Student: The target is a DUF4327 family protein from Aphanizomenonaceae: MTQQVIHPMVKLQRKVQSLIESNIIKPTDSIWKIALLYGDDWQHWKRELQDFGFSMQDPIGELLAVEAWDEE

The starting binder is an antibody Fv, numbered sequentially along each chain: VH: EVQLVESGGGLVQPGGSLRLSCAASGFSIVTAYIHWVRQAPGKGLEWVAEFLSLLGTTYYADSVKGRFTISADTSKNTAYLQMNSLRAEDTAVYYCARLRIRRRRGGTVAYLNYWGQGTLVTVSS VL: DIQMTQSPSSLSASVGDRVTITCRASQSISNKLAWYQQKPGKAPKLLIYSASNLHSGVPSRFSGSRSGTDFTLTISSLQPEDFATYYCQQHFGNPWTFGQGTKVEIK

A model of the two together, with the target as the first chain:
């Protein structure tokens, strides 16, 4: 069994899922809503999301539908 | 292990209704796009519909729009295809399939990797 | 709707032959094309995704390529287990569409 390093986008997905379970955000909210929860770190996450092809107007649920993240 | 099992096919008269089931195991249906694809006997594949339960997103092929409805029971991890006003041209094997979505920098990769065995619907007088 | 025109509709070939199947999209679809193999009585099986990427476990004799809106599936040396029907499928836009299929038969 190979130990895997958790991809940063998987960590983001888990945090977003936790916020949904706590009723802080909804899957139908736009990705912009994540900015309100990250403060100073938002510019980093905005860039990462855009690099993986997300628009800030996309629903958060599209982030959760991703099964795997590839760096190349 | 990811599995999809269709059921509910059978013989029905034109104008009738059937509900197909797609029981999923090995993954949660809530965050997965489920697609229905059909194949008339001796013919090619025809895409029918897609559904994402988490967002309530649906899209239907024009040939079934207004007559077919996708839904899910997340407590049973099962998707459904309700087929109304059935016509002879709806005769087909119906497959459910799960869309695999991968993201890479600069693009999205998506494909139907997981398919069920299919269920036969025959619409005949 | 985006139409996928697949050719030929059938072909006969011998074991060891090089086989080429083409699909033409009615508009640009980027690389959003997959190739599927289907044997009688079975569900389709993914071979190629993103026009040219070999799916895990698929033999290396299969390859896919793109030139503009023309897409090609090639089997470099046909094997007995490759006699099947092959479909291209675009996922660039809704509705998703398949080519009409190519039946590969033993000569």
């Amino acid at each position: 069994m190979t130990q895997q390093v958790i991809h940063p986008m998987v960590k983001l997905q888990r945090k977003v899922q936790s916020l949904i379970e706590s009723n802080i955000i909804k899957p139908t909210d736009s990705i912009w809503k994540i900015a309100l929860l990250y403060g100073d770190d938002w510019q980093h996450w905005k860039r990462e999301l855009q690099d993986f092809g997300f628009s800030m107007q996309d629903p958060i649920g599209e982030l959760l539908a991703v099964e795997a993240w590839d760096e190349e | 292990e990811v599995q999809l099992v269709e059921s509910g096919g059978g013989l029905v008269q034109p104008g009738g209704s059937l509900r197909l089931s797609c029981a999923a195991s090995g993954f949660s249906i809530v965050t997965a796009y489920i697609h229905w694809v059909r194949q008339a006997p001796g013919k090619g594949l025809e895409w029918v519909a897609e559904f994402l339960s988490l967002l309530g997103t649906t899209y239907y092929a024009d040939s079934v729009k207004g007559r077919f409805t996708i839904s899910a029971d997340t407590s049973k991890n099962t998707a459904y295809l309700q087929m109304n006003s059935l016509r002879a041209e709806d005769t087909a094997v119906y497959y459910c399939a799960r869309l695999r979505i991968r993201r890479r920098r600069g693009g999205t990769v998506a494909y139907l990797n997981y398919w069920g065995q299919g269920t036969l619907v025959t619409v005949s007088s | 709707d985006i139409q996928m025109t697949q050719s030929p509709s059938s072909l006969s070939a011998s074991v060891g032959d090089r086989v080429t199947i083409t699909c033409r999209a009615s508009q640009s679809i980027s690389n959003k094309l997959a190739w599927y193999q289907q044997k009688p009585g079975k569900a389709p099986k993914l071979l190629i995704y993103s026009a040219s990427n070999l799916h895990s476990g698929v033999p290396s004799r299969f390859s896919g390529s793109r030139s503009g809106t023309d897409f090609t599936l090639t089997i470099s040396s046909l094997q007995p287990e490759d006699f099947a029907t092959y479909y291209c499928q675009q996922h660039f836009g809704n509705p998703w569409t398949f080519g009409q299929g190519t039946k590969v038969e033993i000569k």

What is the site like?

Tutor: It is acidic, with hydrophobic patches. The heavy-chain CDR-H3 pairs backbone to backbone with target Glu67, Ala68 and Asp70, and its arginines reach several carboxylates. CDR-H1 and CDR-H2 cover target Pro27, Thr28 and the stretch from Pro59 to Ala65. All structures and binding effects here are model predictions, not experimental findings.

Student: For the first round, would the binder bind better or worse after heavy-chain Tyr33→Lys + Leu54→Ser?

Tutor: Neither, it is predicted to be similar, so the baseline stays. Tyr33 hydrogen-bonds to target Glu62 and lies against it and Ala65, whereas lysine makes a salt bridge with Glu62. Ser54 keeps target Pro27 but loses Gly61 and Leu64. The new charge pair may offset the lost packing.

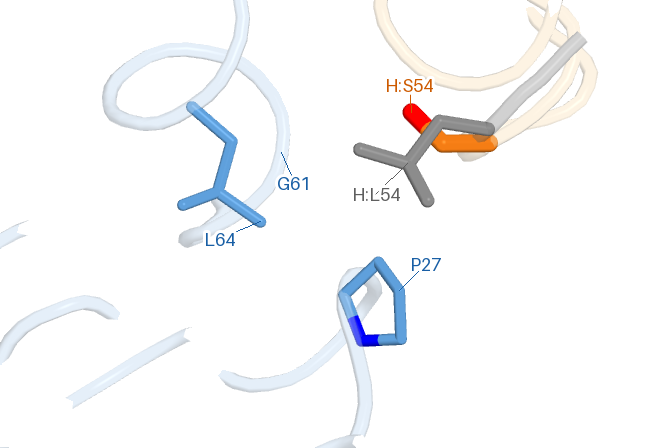
Heavy-chain Leu54→Ser near target Pro27, Gly61 and Leu64, with the old side chain gray, the new one orange and the target's residues blue. Throughout, dashed lines are the polar contacts of just the one model drawn; the description keeps to bonds found in a majority of the models.

Student: Can heavy-chain Arg100→Tyr + Arg104→Thr out-bind the baseline?

Tutor: Yes, by prediction it can, and it becomes the baseline. Tyr100 rests against target Glu67 without arginine's salt bridge, and Thr104 still touches target Asp70. Heavy-chain Ile101 gains contact with target Ala65 and heavy-chain Arg102 with Asp70, while heavy-chain Gly106 loses its backbone bond to target Asp51. Perhaps the loop settles better with fewer crowded positive charges.

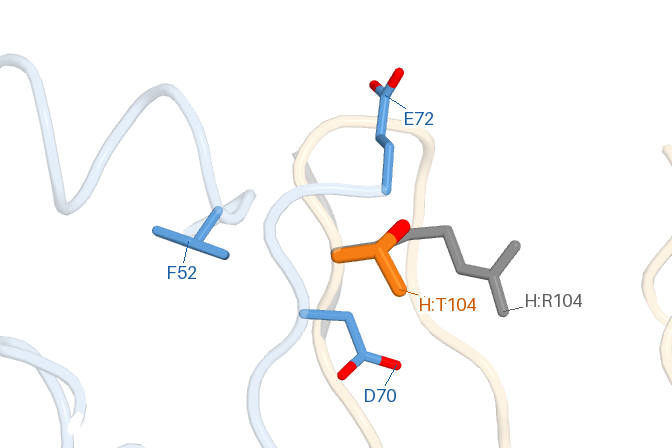
Heavy-chain Arg104→Thr with target Phe52, Asp70 and Glu72.

Student: How does heavy-chain Leu52→His + Arg103→Phe fare against the baseline?

Tutor: It fares far worse in the model, which cannot place it reliably. Leu52 only grazes target Glu62, but Arg103 lies among target Phe52, Phe54, Val66 and Trp69 and hydrogen-bonds to the backbone of Phe52 and Gly53. A phenyl ring cannot make those bonds and may not fit, though the histidine could also contribute.

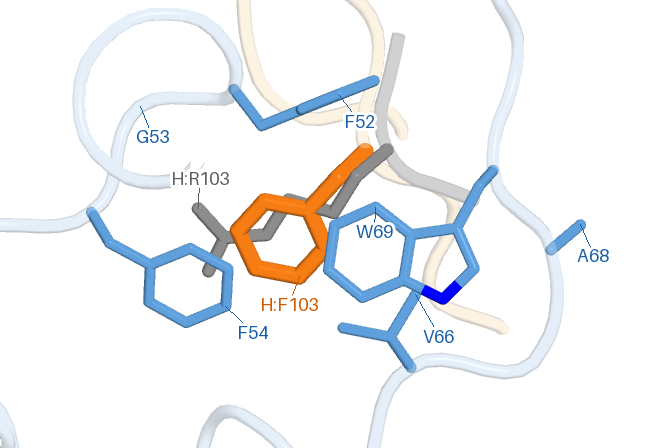
Heavy-chain Arg103→Phe with target Phe52, Gly53, Phe54, Val66, Ala68 and Trp69.

Student: Would binding be better or worse after heavy-chain Leu55→Val + Ile101→Lys?

Tutor: Much worse, the prediction says. Leu55 spans target Pro27, Thr28, Pro59, Gly61 and Glu62, while the shorter valine reaches only Pro59 and Gly61. Lys101 gives up isoleucine's contacts with target Ala65 and Val66 and its backbone bond to Ala68. Both edits thin out hydrophobic packing, so either could be responsible.

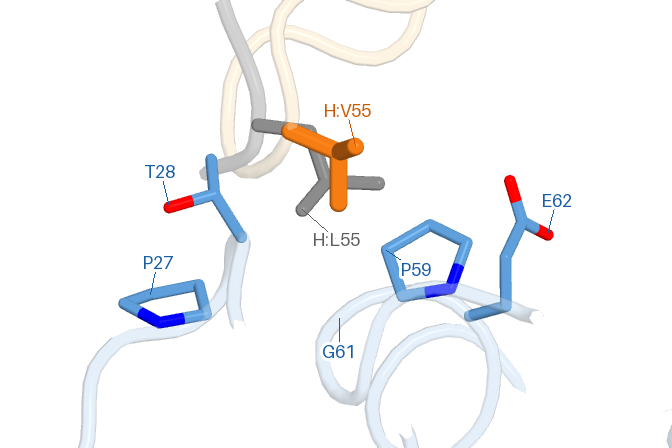
Heavy-chain Leu55→Val with target Pro27, Thr28, Pro59, Gly61 and Glu62.

Student: Can heavy-chain Leu52→Arg + Leu54→Phe + Leu55→Tyr + Ile101→Asn beat the baseline?

Tutor: No, it is computed to fall far short. Arg52 and Phe54 find no lasting hold on the target, and Tyr55 keeps only target Pro27 and Thr28. Asn101 preserves isoleucine's contacts and adds a backbone-mediated hydrogen bond with target Glu67. That suggests the trouble lies in CDR-H2, where the larger side chains seem to fit poorly.

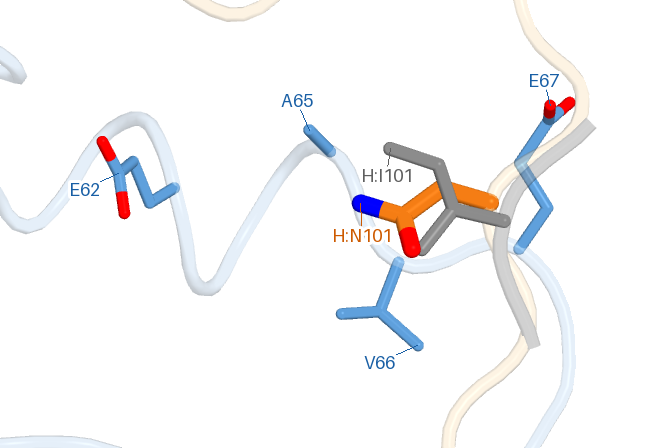
Heavy-chain Ile101→Asn with target Glu62, Ala65, Val66 and Glu67.

Student: How does heavy-chain Leu54→Ile + Arg102→Ile compare?

Tutor: It fares better in the prediction and is the new baseline. Ile54 keeps target Pro27 but leaves Gly61 and Leu64. Ile102 keeps target Ala68 but loses the salt bridge and packing with Asp70. Target Ala65 now meets heavy-chain Leu52 instead of heavy-chain Ile101. These contacts don't explain the gain. One possibility is that isoleucine, being beta-branched, favors the extended backbone that CDR-H3 uses for pairing.

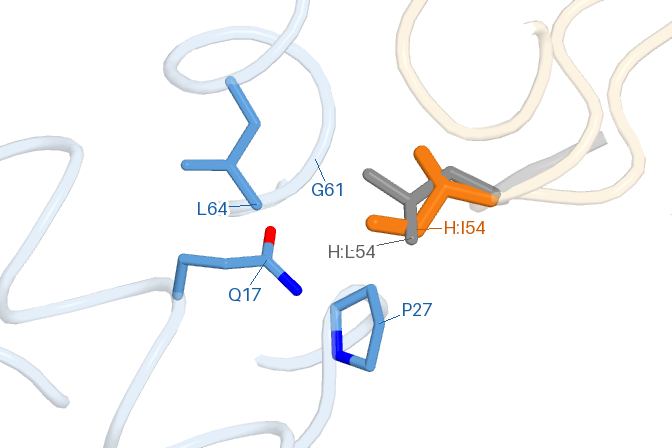
Heavy-chain Leu54→Ile with target Gln17, Pro27, Gly61 and Leu64.

Student: Would the binder bind better or worse after heavy-chain Thr31→Ile + Ile54→Val + Leu55→Phe + Ile102→Asp?

Tutor: Far worse, apparently, and no dependable complex is predicted. In the baseline, Thr31 touches target Leu64, Ile54 touches Pro27, Leu55 covers the patch around Pro59, and Ile102 meets Ala68. Aspartate would bring negative charge near target Asp70, and phenylalanine may crowd leucine's patch, but the effects can't be separated.

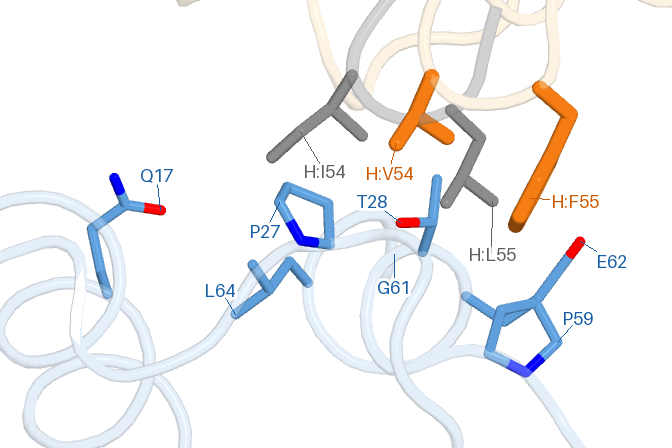
Heavy-chain Leu55→Phe + Ile54→Val with target Gln17, Pro27, Thr28, Pro59, Gly61, Glu62 and Leu64.

Student: Can heavy-chain Ile54→Leu + Ile102→Phe out-bind the baseline?

Tutor: No, it falls well short in the model. Leu54 regains target Gly61 and Leu64, and Phe102 touches Asp70 as well as Ala68, while heavy-chain Leu52 loses target Ala65. Added contact evidently need not help. Earlier baselines tolerated Leu54, which casts some suspicion on the bulky ring beside the target's carboxylate.

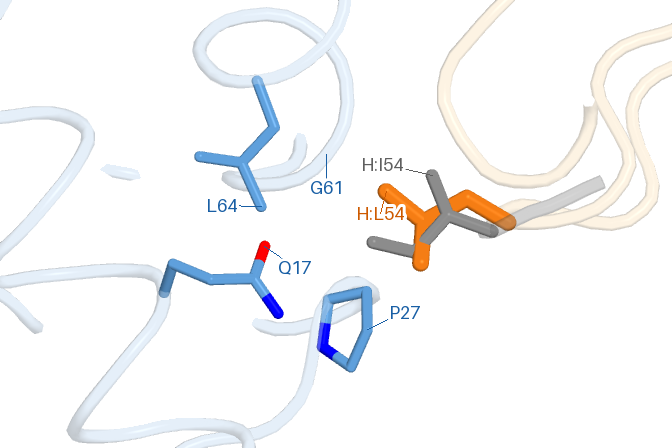
Heavy-chain Ile54→Leu with target Gln17, Pro27, Gly61 and Leu64.

Student: How does heavy-chain Tyr100→Arg + Ile101→Pro fare?

Tutor: It is predicted to fare much worse. Arg100 restores the salt bridge with target Glu67, but Pro101 loses the contact with target Val66. Heavy-chain Tyr33 and Leu55 also let go of target Glu62. Backbone pairing persists in the model, yet proline's rigid ring and missing amide hydrogen generally suit a strand poorly. Undoing the earlier tyrosine edit may cost something too.

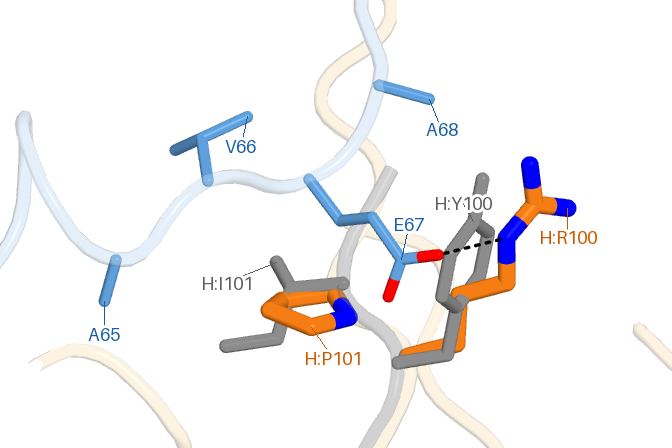
Heavy-chain Ile101→Pro + Tyr100→Arg with target Ala65, Val66, Glu67 and Ala68.

Student: Would the binder do better or worse with heavy-chain Arg103→Lys + light-chain Ser30→Asp?

Tutor: Neither, expected binding is about the same, and the baseline stands. Lys103 keeps the contacts with target Phe52, Phe54, Val66 and Trp69 and the backbone pairing with Ala68 and Asp70. It loses the hydrogen bonds to the backbone of Phe52 and Gly53. Light-chain position 30 has no persistent contact either way. A long, flexible, positive side chain may therefore matter more than arginine's particular bonds.

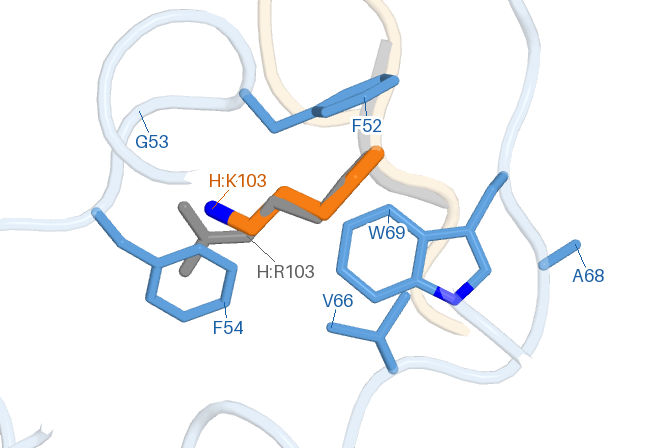
Heavy-chain Arg103→Lys with target Phe52, Gly53, Phe54, Val66, Ala68 and Trp69.

Student: Can heavy-chain Arg98→Gly + Leu99→Phe outdo the baseline?

Tutor: No, its predicted binding is far weaker. Glycine removes Arg98's salt bridge with target Glu67, and Phe99 lacks even leucine's faint touch on that residue. Heavy-chain Tyr33 also stops lying against target Glu62. With tyrosine at heavy-chain position 100, Arg98 is Glu67's remaining charge partner, so its loss plausibly hurts. Glycine may also loosen the loop's base.

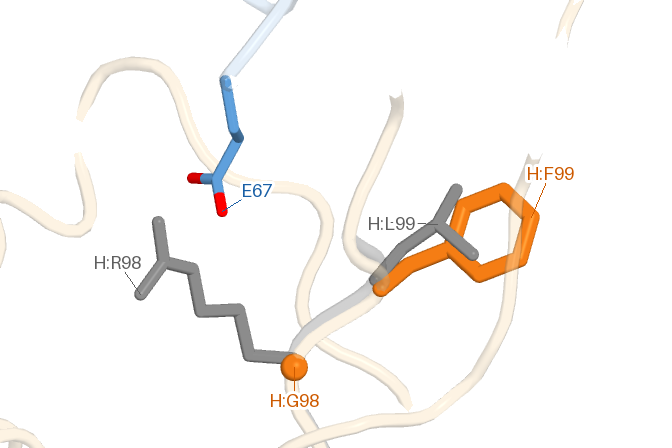
Heavy-chain Arg98→Gly + Leu99→Phe with target Glu67.

Student: How does heavy-chain Tyr33→Leu + Thr104→Asn compare with the baseline?

Tutor: It fares far worse, as modelled. Leu33 loses tyrosine's hold on target Glu62 and Ala65, and heavy-chain Leu55 slips off Glu62 too. Asn104 touches target Asp70 much as threonine does. Since the Lys33 variant held level, I infer that position 33 needs a polar partner for Glu62, though neither edit there comes alone.

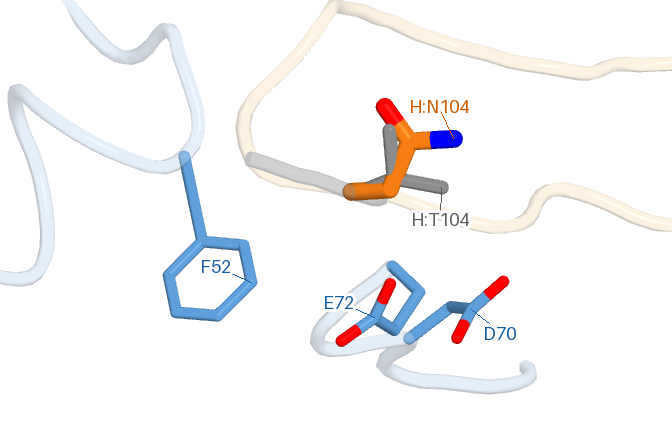
Heavy-chain Thr104→Asn with target Phe52, Asp70 and Glu72.

Student: Would binding be better or worse after heavy-chain Leu55→Tyr + Tyr100→Phe + Arg103→Leu + Arg105→Tyr?

Tutor: Much worse by prediction, with no trustworthy binding arrangement. Leucine lacks Arg103's reach and charge, and tyrosine cannot replace Arg105's salt bridges with target Glu48, Asp51 and Glu71. Position 55 also grows bulkier, and position 100 loses its hydroxyl. Stripping both charges is a likely cause, but no single edit can be blamed.

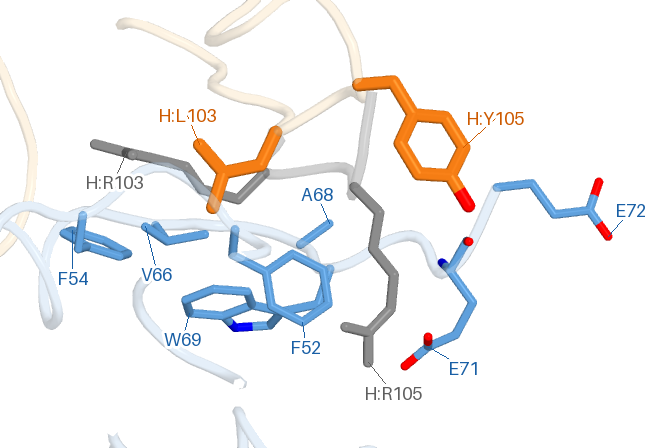
Heavy-chain Arg103→Leu + Arg105→Tyr, laid onto the earlier design's pose, with target Phe52, Phe54, Val66, Ala68, Trp69, Glu71 and Glu72.

Student: Can heavy-chain Leu52→Tyr + Leu99→Asp + Ile101→Val + Asn113→Ala out-bind the baseline?

Tutor: No, it is expected to fall far short. Tyr52 trades target Ala65 for a hydrogen bond and packing with Glu62. Val101 keeps isoleucine's contacts and adds target Ala65, while Asp99 and Ala113 make no lasting contact. The interface seems to shift: heavy-chain Arg103 gains a salt bridge with target Glu62 and heavy-chain Tyr114 bonds to Glu67, but heavy-chain Leu55 leaves target Pro27 and Thr28. Bulk at position 52 or an acid near target Glu67 could be responsible.

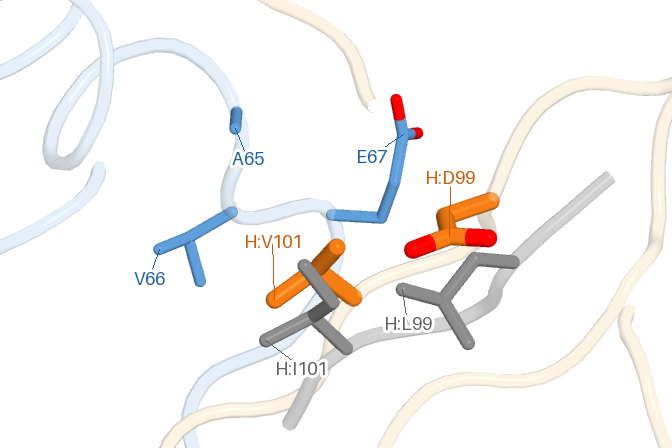
Heavy-chain Ile101→Val + Leu99→Asp with target Ala65, Val66 and Glu67.

Student: How does heavy-chain Tyr100→Phe + Arg105→Ser fare?

Tutor: It fares much worse in the prediction. Phe100 stays against target Glu67 and adds Ala68. Ser105 hydrogen-bonds to the backbone of target Glu72, but loses the salt bridges with Glu48, Asp51 and Glu71 and the contact with Phe52. Leaving that acidic cluster without a partner is the likelier cost.

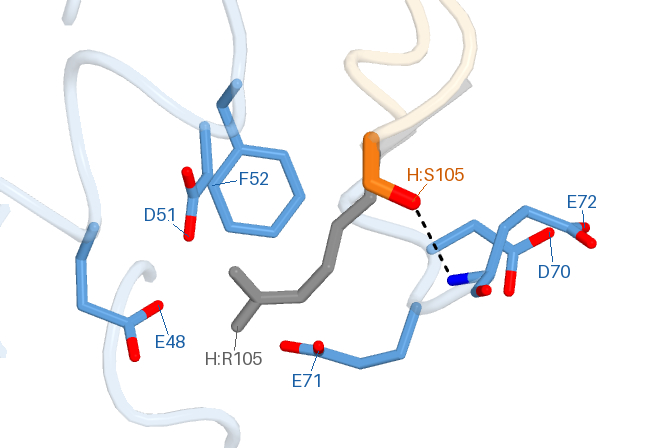
Heavy-chain Arg105→Ser with target Glu48, Asp51, Phe52, Asp70, Glu71 and Glu72.

Student: Would binding be better or worse after heavy-chain Thr58→Ala + Ile101→Val + Gly106→Arg + Ala110→Arg?

Tutor: Better, according to the model, so this becomes the baseline. Val101 keeps target Val66 and the backbone pairing with Glu67 and Ala68. Arg106 reaches target Glu72, which glycine did not, though without a salt bridge. Positions 58 and 110 stay clear of the target, and heavy-chain Tyr33 loses its packing against target Glu62. Extra positive charge near an acidic surface may help, but the credit is shared.

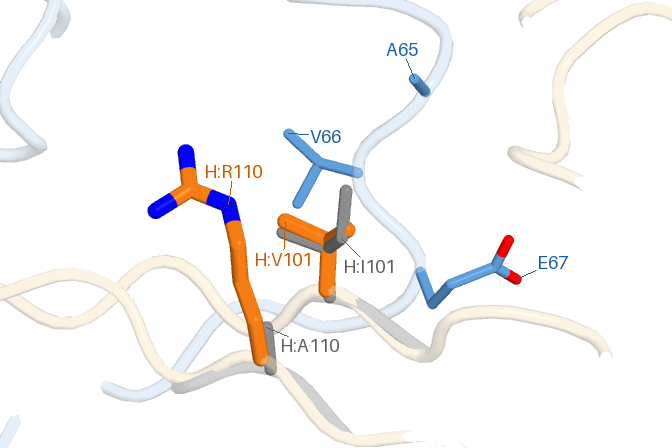
Heavy-chain Ile101→Val + Ala110→Arg with target Ala65, Val66 and Glu67.

Student: Which design is best overall?

Tutor: That last one, whose interface is confidently modelled and whose predicted binding is far better than the start's. It carries heavy-chain Leu54→Ile + Thr58→Ala + Arg100→Tyr + Ile101→Val + Arg102→Ile + Arg104→Thr + Gly106→Arg + Ala110→Arg.

Its sequence is: VH: EVQLVESGGGLVQPGGSLRLSCAASGFSIVTAYIHWVRQAPGKGLEWVAEFLSILGTAYYADSVKGRFTISADTSKNTAYLQMNSLRAEDTAVYYCARLYVIRTRRGTVRYLNYWGQGTLVTVSS VL: DIQMTQSPSSLSASVGDRVTITCRASQSISNKLAWYQQKPGKAPKLLIYSASNLHSGVPSRFSGSRSGTDFTLTISSLQPEDFATYYCQQHFGNPWTFGQGTKVEIK

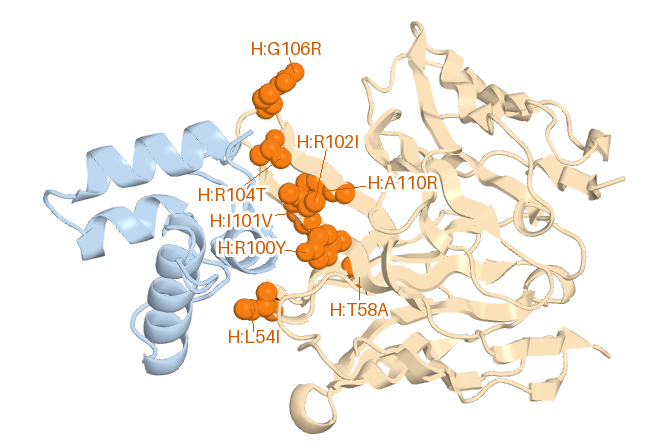
The whole final complex, with the target pale blue, the binder pale orange and side chains that differ from the start as orange spheres.

Student: So what does this target want from a binder?

Tutor: The predictions favor an extended heavy-chain CDR-H3 paired with the target's backbone from Glu67 to Asp70. On the heavy chain, they favor Arg98 for target Glu67, arginine or lysine at 103 for the hydrophobic patch around target Phe54, and Arg105 for target Glu48, Asp51 and Glu71. Between these, uncharged residues do well: tyrosine at 100, valine or isoleucine at 101, isoleucine at 102 and threonine at 104. Arginines at 106 and 110 may add to this.

Elsewhere on the heavy chain, they favor a polar partner for target Glu62 at 33, leucine at 52 and 55, and isoleucine at 54. They disfavor aromatic bulk in CDR-H2 or at 102 and 103, acids at 99 or 102, proline or lysine at 101, and loss of the positive charge at 98, 103 or 105. Since every edit comes in company, these preferences are inferences.